# Editing a minibinder against a flavin reductase-like protein

The target is a flavin reductase-like domain-containing protein from Sordariomycetes fungi. Its site consists of largely hydrophobic strands, with some polar side chains, and the neighbouring loops.

Target sequence, possibly a single domain: MRLLANPVVVCTSTHGGVPRALTMSSFTSLTLAPTPLVTFNVATPSRTLDAIAASGEFNIHILAGDAAGAAVADHFTRGNLDGVFKGLVTLNEGVDRAPVLGGEGVLRVLRCKVLEDGPAGGLVRVRDHVIVVGEVIEMMPGKKAEEFGLAYADRRYRQVGDVIAKD

Starting binder, a helical design of 84 residues: GYEDLQARAERLSSREADEFMDGLQFFLQELAFAASRGDFDKEDRKEFMKDFKKNYAKEFAEASSELADLVADFAKFLLDLMFG

Backbone model:
């Protein structure tokens, strides 16, 4: 599957006042009525997943398709290292809320809640992975507008290219 | 049900489990594209599942029939979770 291009996002959550983050390339958004949904899968164990499960909330950061976005993505690939949030611009007010990352590499932030409807809810376990299904309850602007999100394919961060003309 | 799907997934080898997760990721991407084109009602979802099974067989031609059936069954469960 190295040839398949995927969006790259950073997910943040919090539990017990401890912020958590994880870069992921399994993210999918579904633009549906009545509410937009997002899905992604997380390998277990994951401290970010634990925070999502405990709090029921998370933010998805759509990253810029440039060096700034790639830097944000790369920063969180190793997960929840000590001081991983040190020096980063965050925009949220409350200490018990999932961090909202600000800065040049963030295009949009989706504030999400884990789906509570349905027979299994939004945490669908598959062996050593969990598929997370969430509802988008708020969309917040980032620093950059009118840019496409960061992609990942063949072990490289990628930029979305020009429009392919239809004739 | 969900418990049966989980039990079937637990019996997969590590390689099969990786292939299975790739299949579900493929499903979610196909779903996002299909759902973006209109209302995506119950009849649309039935047609989508038929099309997905055909597209999966083409993209994952080396998958066993057992793995393909599990992908399809789990995909249907996810679809019902999201739209049911």

All structures and binding outcomes here are computed, and none has been checked by experiment. Each variant is made from the best design so far, called the current lead, and compared with it.

## E10I + F20Y

Introduced into the starting binder, E10I + F20Y is a predicted setback for binding. In helix 1, isoleucine keeps the backbone hydrogen bond from position 10 to target R127 but loses glutamate's packing against it. In helix 2, Y20 rests on target V126 as phenylalanine does. Removing an acid beside the arginine may be the cost, and the starting design remains the current lead.

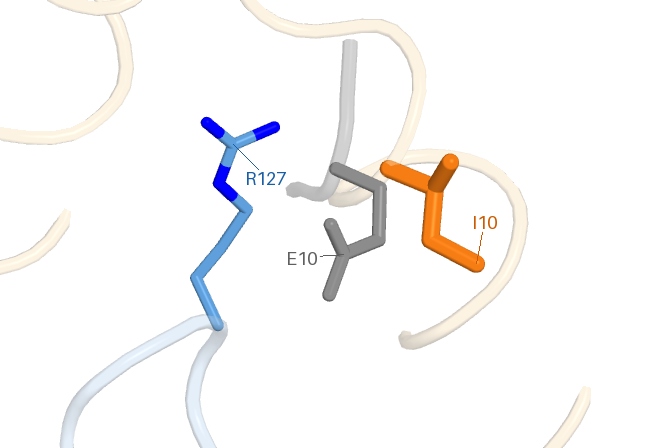
E10I beside target R127, with the old side chain gray, the new one orange and target residues blue. These views use one predicted model apiece and draw its polar contacts as dashes; the description keeps to bonds found in a majority of the models.

## A32S + F74Y

With A32S + F74Y, predicted binding moves upward. A32 in helix 2 only grazes the target, whereas serine hydrogen-bonds to the backbone of target S29. In helix 4, Y74 stays against target V126 and adds a bond to the backbone of target R125, while binder Q6 loses its own. Both new hydroxyls plausibly satisfy exposed backbone groups, and both edits are carried forward.

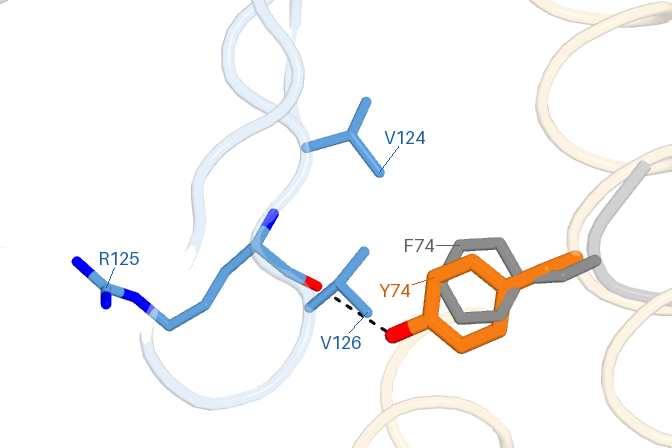
F74Y with target V124, R125 and V126.

## M21G + M82R

Under M21G + M82R, interaction with the target is expected to be strongly disfavoured. In the current lead, M21 in helix 2 lies against target V126 and H129, and M82 in helix 4 sits among target L30, L37 and V133. The variant cannot be placed reliably and is dropped. Glycine probably leaves a gap, while arginine brings charge to a hydrophobic patch.

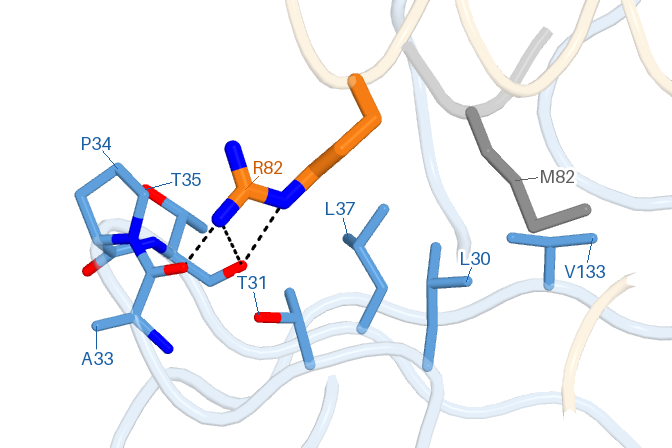
M82R with target residues including L30, L37 and V133.

## S36F + F77W

In this binder, S36F + F77W is a large setback for modelled binding. Position 36 in helix 2 makes no lasting target contact with either side chain, and W77 in helix 4 covers target P119 and V124 just as phenylalanine does. The contacts do not explain the loss, and neither edit is kept.

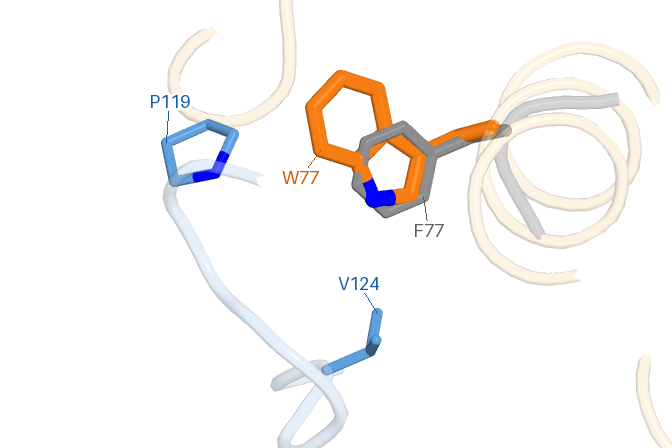
F77W with target P119 and V124.

## Q6Y + F83Y

For Q6Y + F83Y, the direction of predicted binding is sharply downward. In helix 1, Y6 leans on target R125, which glutamine only brushes. In helix 4, Y83 reaches target L32, where phenylalanine has no steady contact in the current lead. These added contacts leave the decline unexplained, a reminder that touching more of the target need not help. The current lead stands.

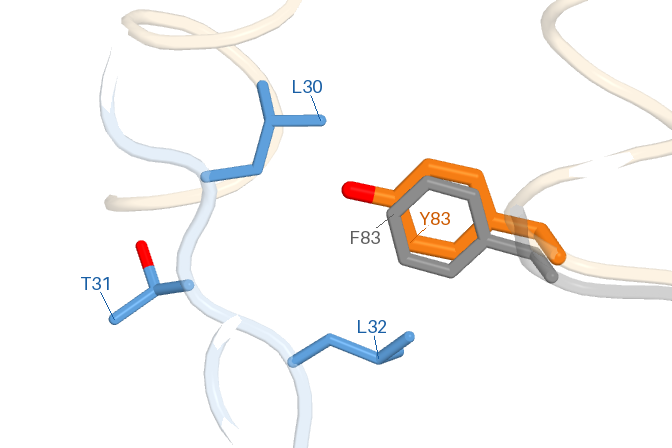
F83Y with target L30, T31 and L32.

## A9I + L12Y

Under A9I + L12Y, the interaction is predicted to be favoured. Position 9 in helix 1 and position 12 in the following loop keep their backbone hydrogen bonds to target R127, and I9 packs against it as alanine does. The changes lie elsewhere: binder E10 trades its backbone bond to R127 for a salt bridge, and binder M21 reaches target I131. The larger side chains may settle this end of the binder. Both join the current lead.

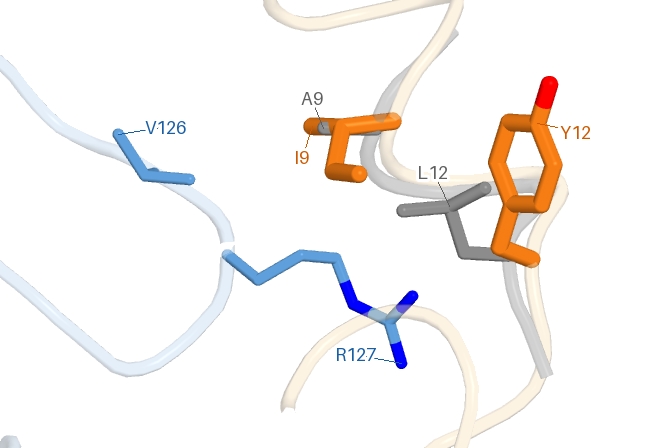
A9I and L12Y with target V126 and R127.

## E10D + A35V

Introducing E10D + A35V sets predicted binding back. The shorter D10 still touches target R127 but loses the salt bridge. In helix 2, V35 turns alanine's glancing contact into packing on target L30 and L32, yet binder M21, L24 and Q25 lose contacts with target I131, V126 and N41, respectively. The losses seem to outweigh the local gain, and the pair is set aside.

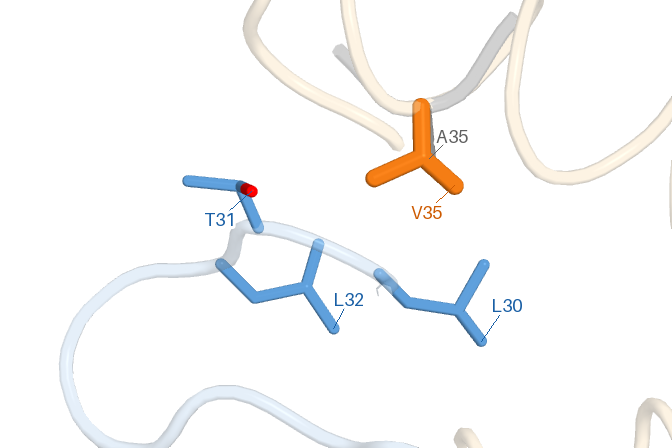
A35V with target L30, T31 and L32.

## I9E + S14E

With I9E + S14E, computed binding falls steeply. In the current lead, I9 lies against target R127, and S14 in helix 2 skims it. Acids near an arginine might look attractive, but the variant has no dependable bound arrangement and is discarded. One possibility is that the binder, already acidic here, tolerates extra charge poorly.

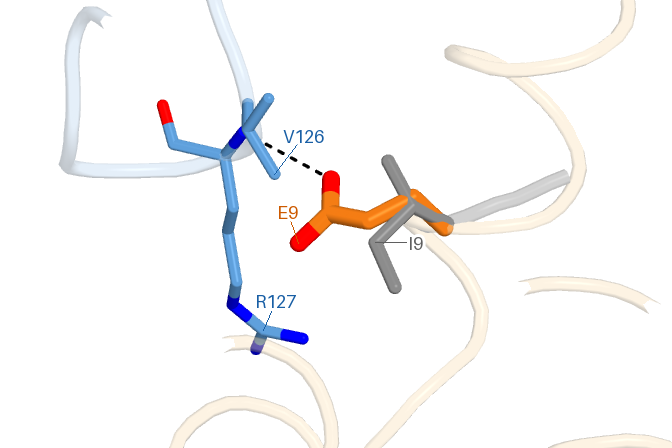
I9E with target V126 and R127.

## Q6E + L28Q + A35V

Under Q6E + L28Q + A35V, the modelled interaction is heavily disfavoured. All three positions previously make only light contact. Now E6 forms a salt bridge with target R125, Q28 in helix 2 hydrogen-bonds to target T39 and N41, and V35 meets target L30 and L32. However, binder Y2, M21 and L24 lose packing. The new polar bonds may not repay the cost of shedding water, and the current lead is unchanged.

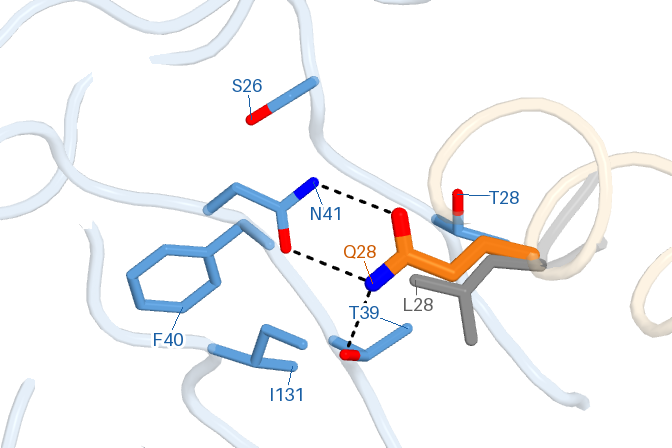
L28Q with target residues including T39, N41 and I131.

## L28F + Q29N

Placed in this binder, L28F + Q29N is an expected setback for binding. F28 presses on target T39 and I131, which leucine scarcely reaches, while the shorter N29 loses glutamine's hydrogen bond to target N6. Binder E10 also loses its salt bridge, and binder M21 and L24 lose packing. The ring may displace its neighbours, and the variant is not kept.

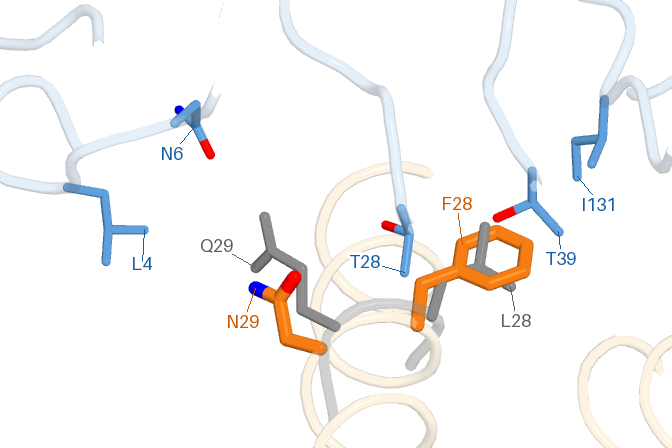
L28F and Q29N with target residues including N6, T39 and I131.

## L78K + M82S

For L78K + M82S, predicted binding heads sharply downward. In helix 4 of the current lead, L78 covers target V124 and I131, and M82 covers target L37 and V133. A charged lysine and a small serine probably match this nonpolar surface poorly. No trustworthy placement emerges, and both edits are dropped.

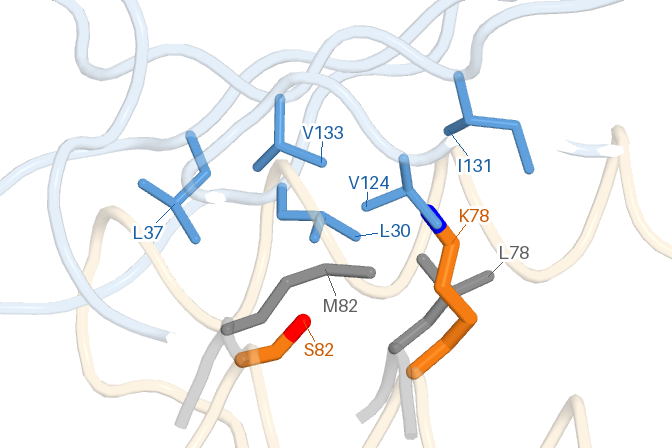
M82S and L78K laid onto the current lead's pose, with target L30, L37, V124, I131 and V133.

## Q6R + L81F

Under Q6R + L81F, binding is expected to be strongly disfavoured. Binder Q6 lies at the edge of target R125, and L81 in helix 4 fits against target L115 and V133. The variant's position on the target is uncertain, so repulsion between arginines and crowding by the ring are only possibilities. The current lead holds.

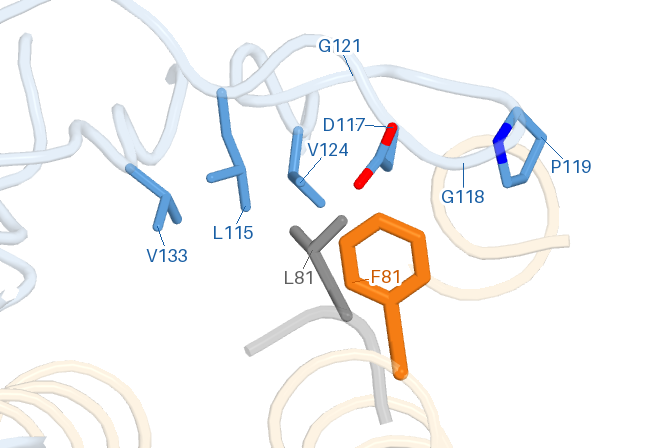
L81F laid onto the current lead's pose, with target residues including L115, G121 and V133.

## Y74R + F77W + L78M

Introduced together, Y74R + F77W + L78M is a major setback for predicted binding. In the current lead, these helix 4 residues cover target P119, V124, V126 and I131, and Y74 bonds to the backbone of target R125. Remodelling the row probably spoils that fit, but the variant has no reliable pose and no single edit can be blamed. None is retained.

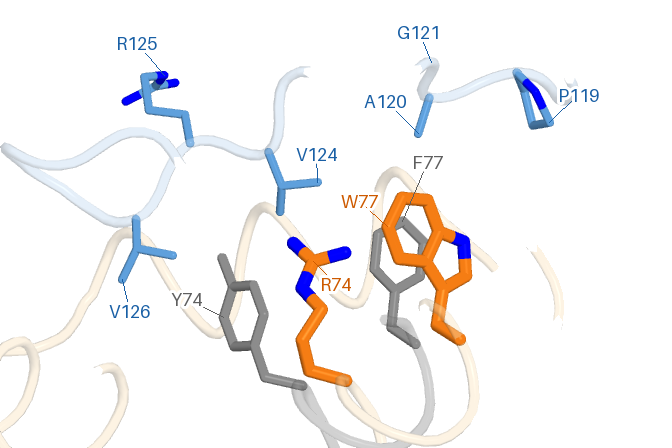
F77W and Y74R with target residues including P119, V124, R125 and V126.

## A17I + Q29N + A72V

With A17I + Q29N + A72V, modelled binding rises. In helix 2, I17 offers target R127 more nonpolar surface than alanine does. N29 gives up the bond to target N6 and just brushes target T28, while position 72 in helix 4 stays off the interface. Binder E10 loses its salt bridge, and binder L24 and Q25 lose contacts too. Better packing at position 17 could compensate, though the contacts do not settle this. All three edits are carried forward.

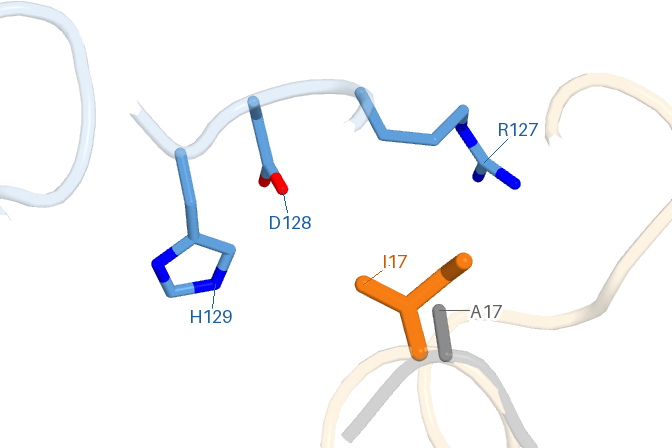
A17I with target R127, D128 and H129.

## Y12L + V71T

Under Y12L + V71T, the computed interaction is greatly disfavoured. Binder Y12 bonds through its backbone to target R127, and V71 in helix 4 has no stable target contact. The variant cannot be positioned with confidence and is discarded. Since L12 makes the same bond in the starting design, the cause may lie in the binder's own fold, perhaps with the more polar T71.

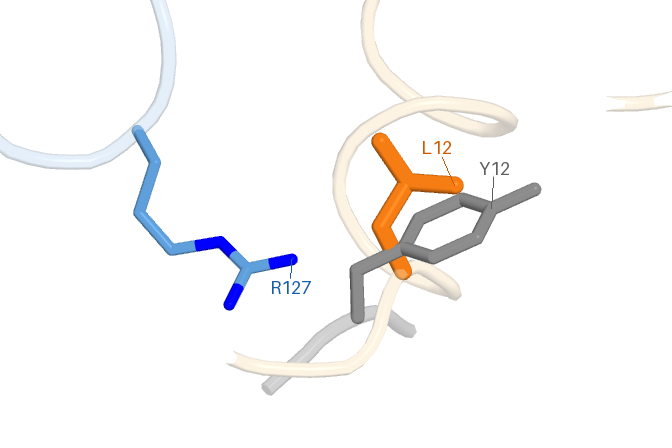
Y12L with target R127.

## I17F + M49L

In this binder, I17F + M49L is a predicted step back for binding. F17 extends beyond isoleucine's contact with target R127 to target V126 and H129, while position 49 in helix 3 remains off the interface. Binder Y2, M21 and Y74 each lose some packing, suggesting that the ring shifts the fit. The current lead stays.

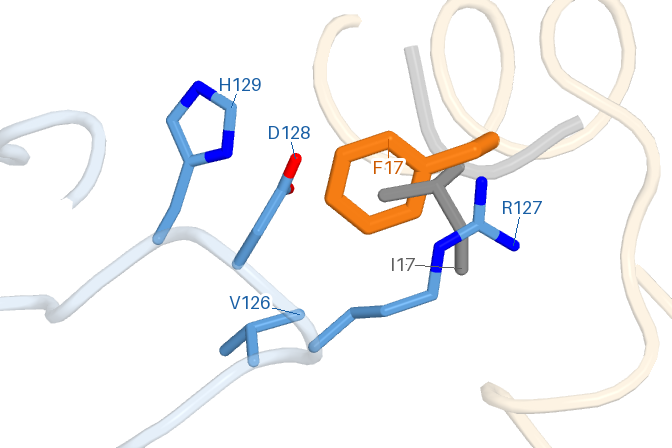
I17F with target V126, R127, D128 and H129.

## E3A + Q6E + L28Q

For E3A + Q6E + L28Q, expected binding drops steeply. In helix 1, position 3 still makes no steady contact, and E6 only grazes target R125, like glutamine. Q28 again replaces leucine's light touch with hydrogen bonds to target T39 and N41, and binder Y2 and M21 again lose packing. Burying an amide may be costly, but L28Q is never separated from Q6E. The variant is dropped.

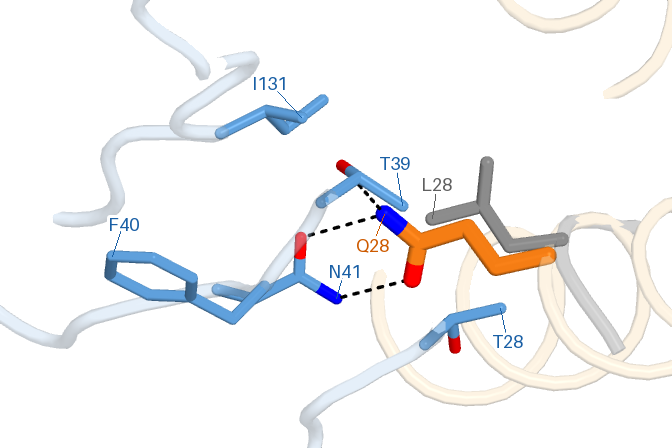
L28Q with target residues including T28, T39 and N41.

## S32A + Y74F

Under S32A + Y74F, the interaction is predicted to be disfavoured. Removing the hydroxyls removes their bonds to the backbones of target S29 and R125. F74 still covers target V124 and V126, and binder Q6 regains its bond to R125, apparently without making up the difference. This reversal supports the value of S32 and Y74 as a pair, and both stay.

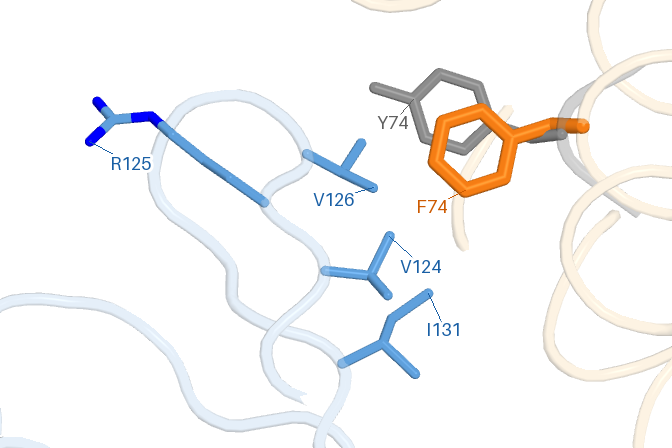
Y74F with target V124, R125, V126 and I131.

## The final design

The best design overall carries A9I + L12Y + A17I + Q29N + A32S + A72V + F74Y. It is predicted to bind far better than the start, and its interface is modelled with confidence.

Final sequence: GYEDLQARIERYSSREIDEFMDGLQFFLNELSFAASRGDFDKEDRKEFMKDFKKNYAKEFAEASSELADLVVDYAKFLLDLMFG

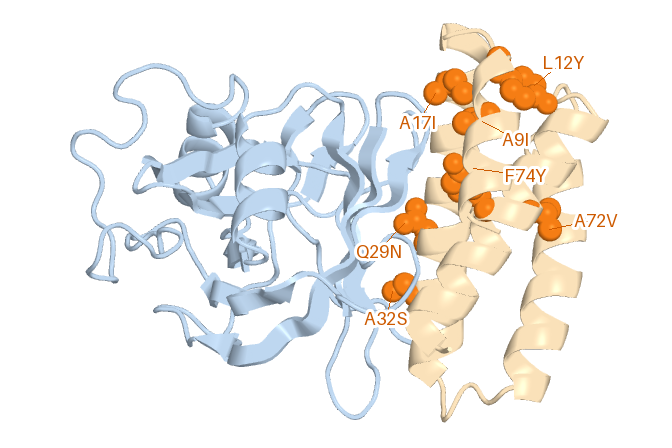
The final complex, with the target pale blue, the binder pale orange and side chains that differ from the start as orange spheres.

## What this target wants from a binder

The predictions favour a hydrophobic face on helix 4. Binder F77, L78, L81 and M82 cover target L30, L37, L115, P119, V124, I131 and V133, with binder F83 reaching target L32. On helix 2, nonpolar F20 and M21 meet target V126, and L31 meets target L30.

Around target R127, the favoured arrangement combines backbone hydrogen bonds from binder I9 and Y12 with aliphatic packing from I9 and I17. A salt bridge there appears dispensable. The preferred polar additions are the hydroxyls of binder S32 and Y74, which reach the target backbone. They complement the bonds from binder Y2 to the backbone of target R125 and from binder Q25 to target T28.

Although the edits come in groups, the predictions argue against charged or bulkier residues on the helix 4 face, stripping the side chain from binder M21, and replacing binder Q6 or L28. They also discourage gaining a local contact at the expense of packing elsewhere, so judge each edit across the whole interface.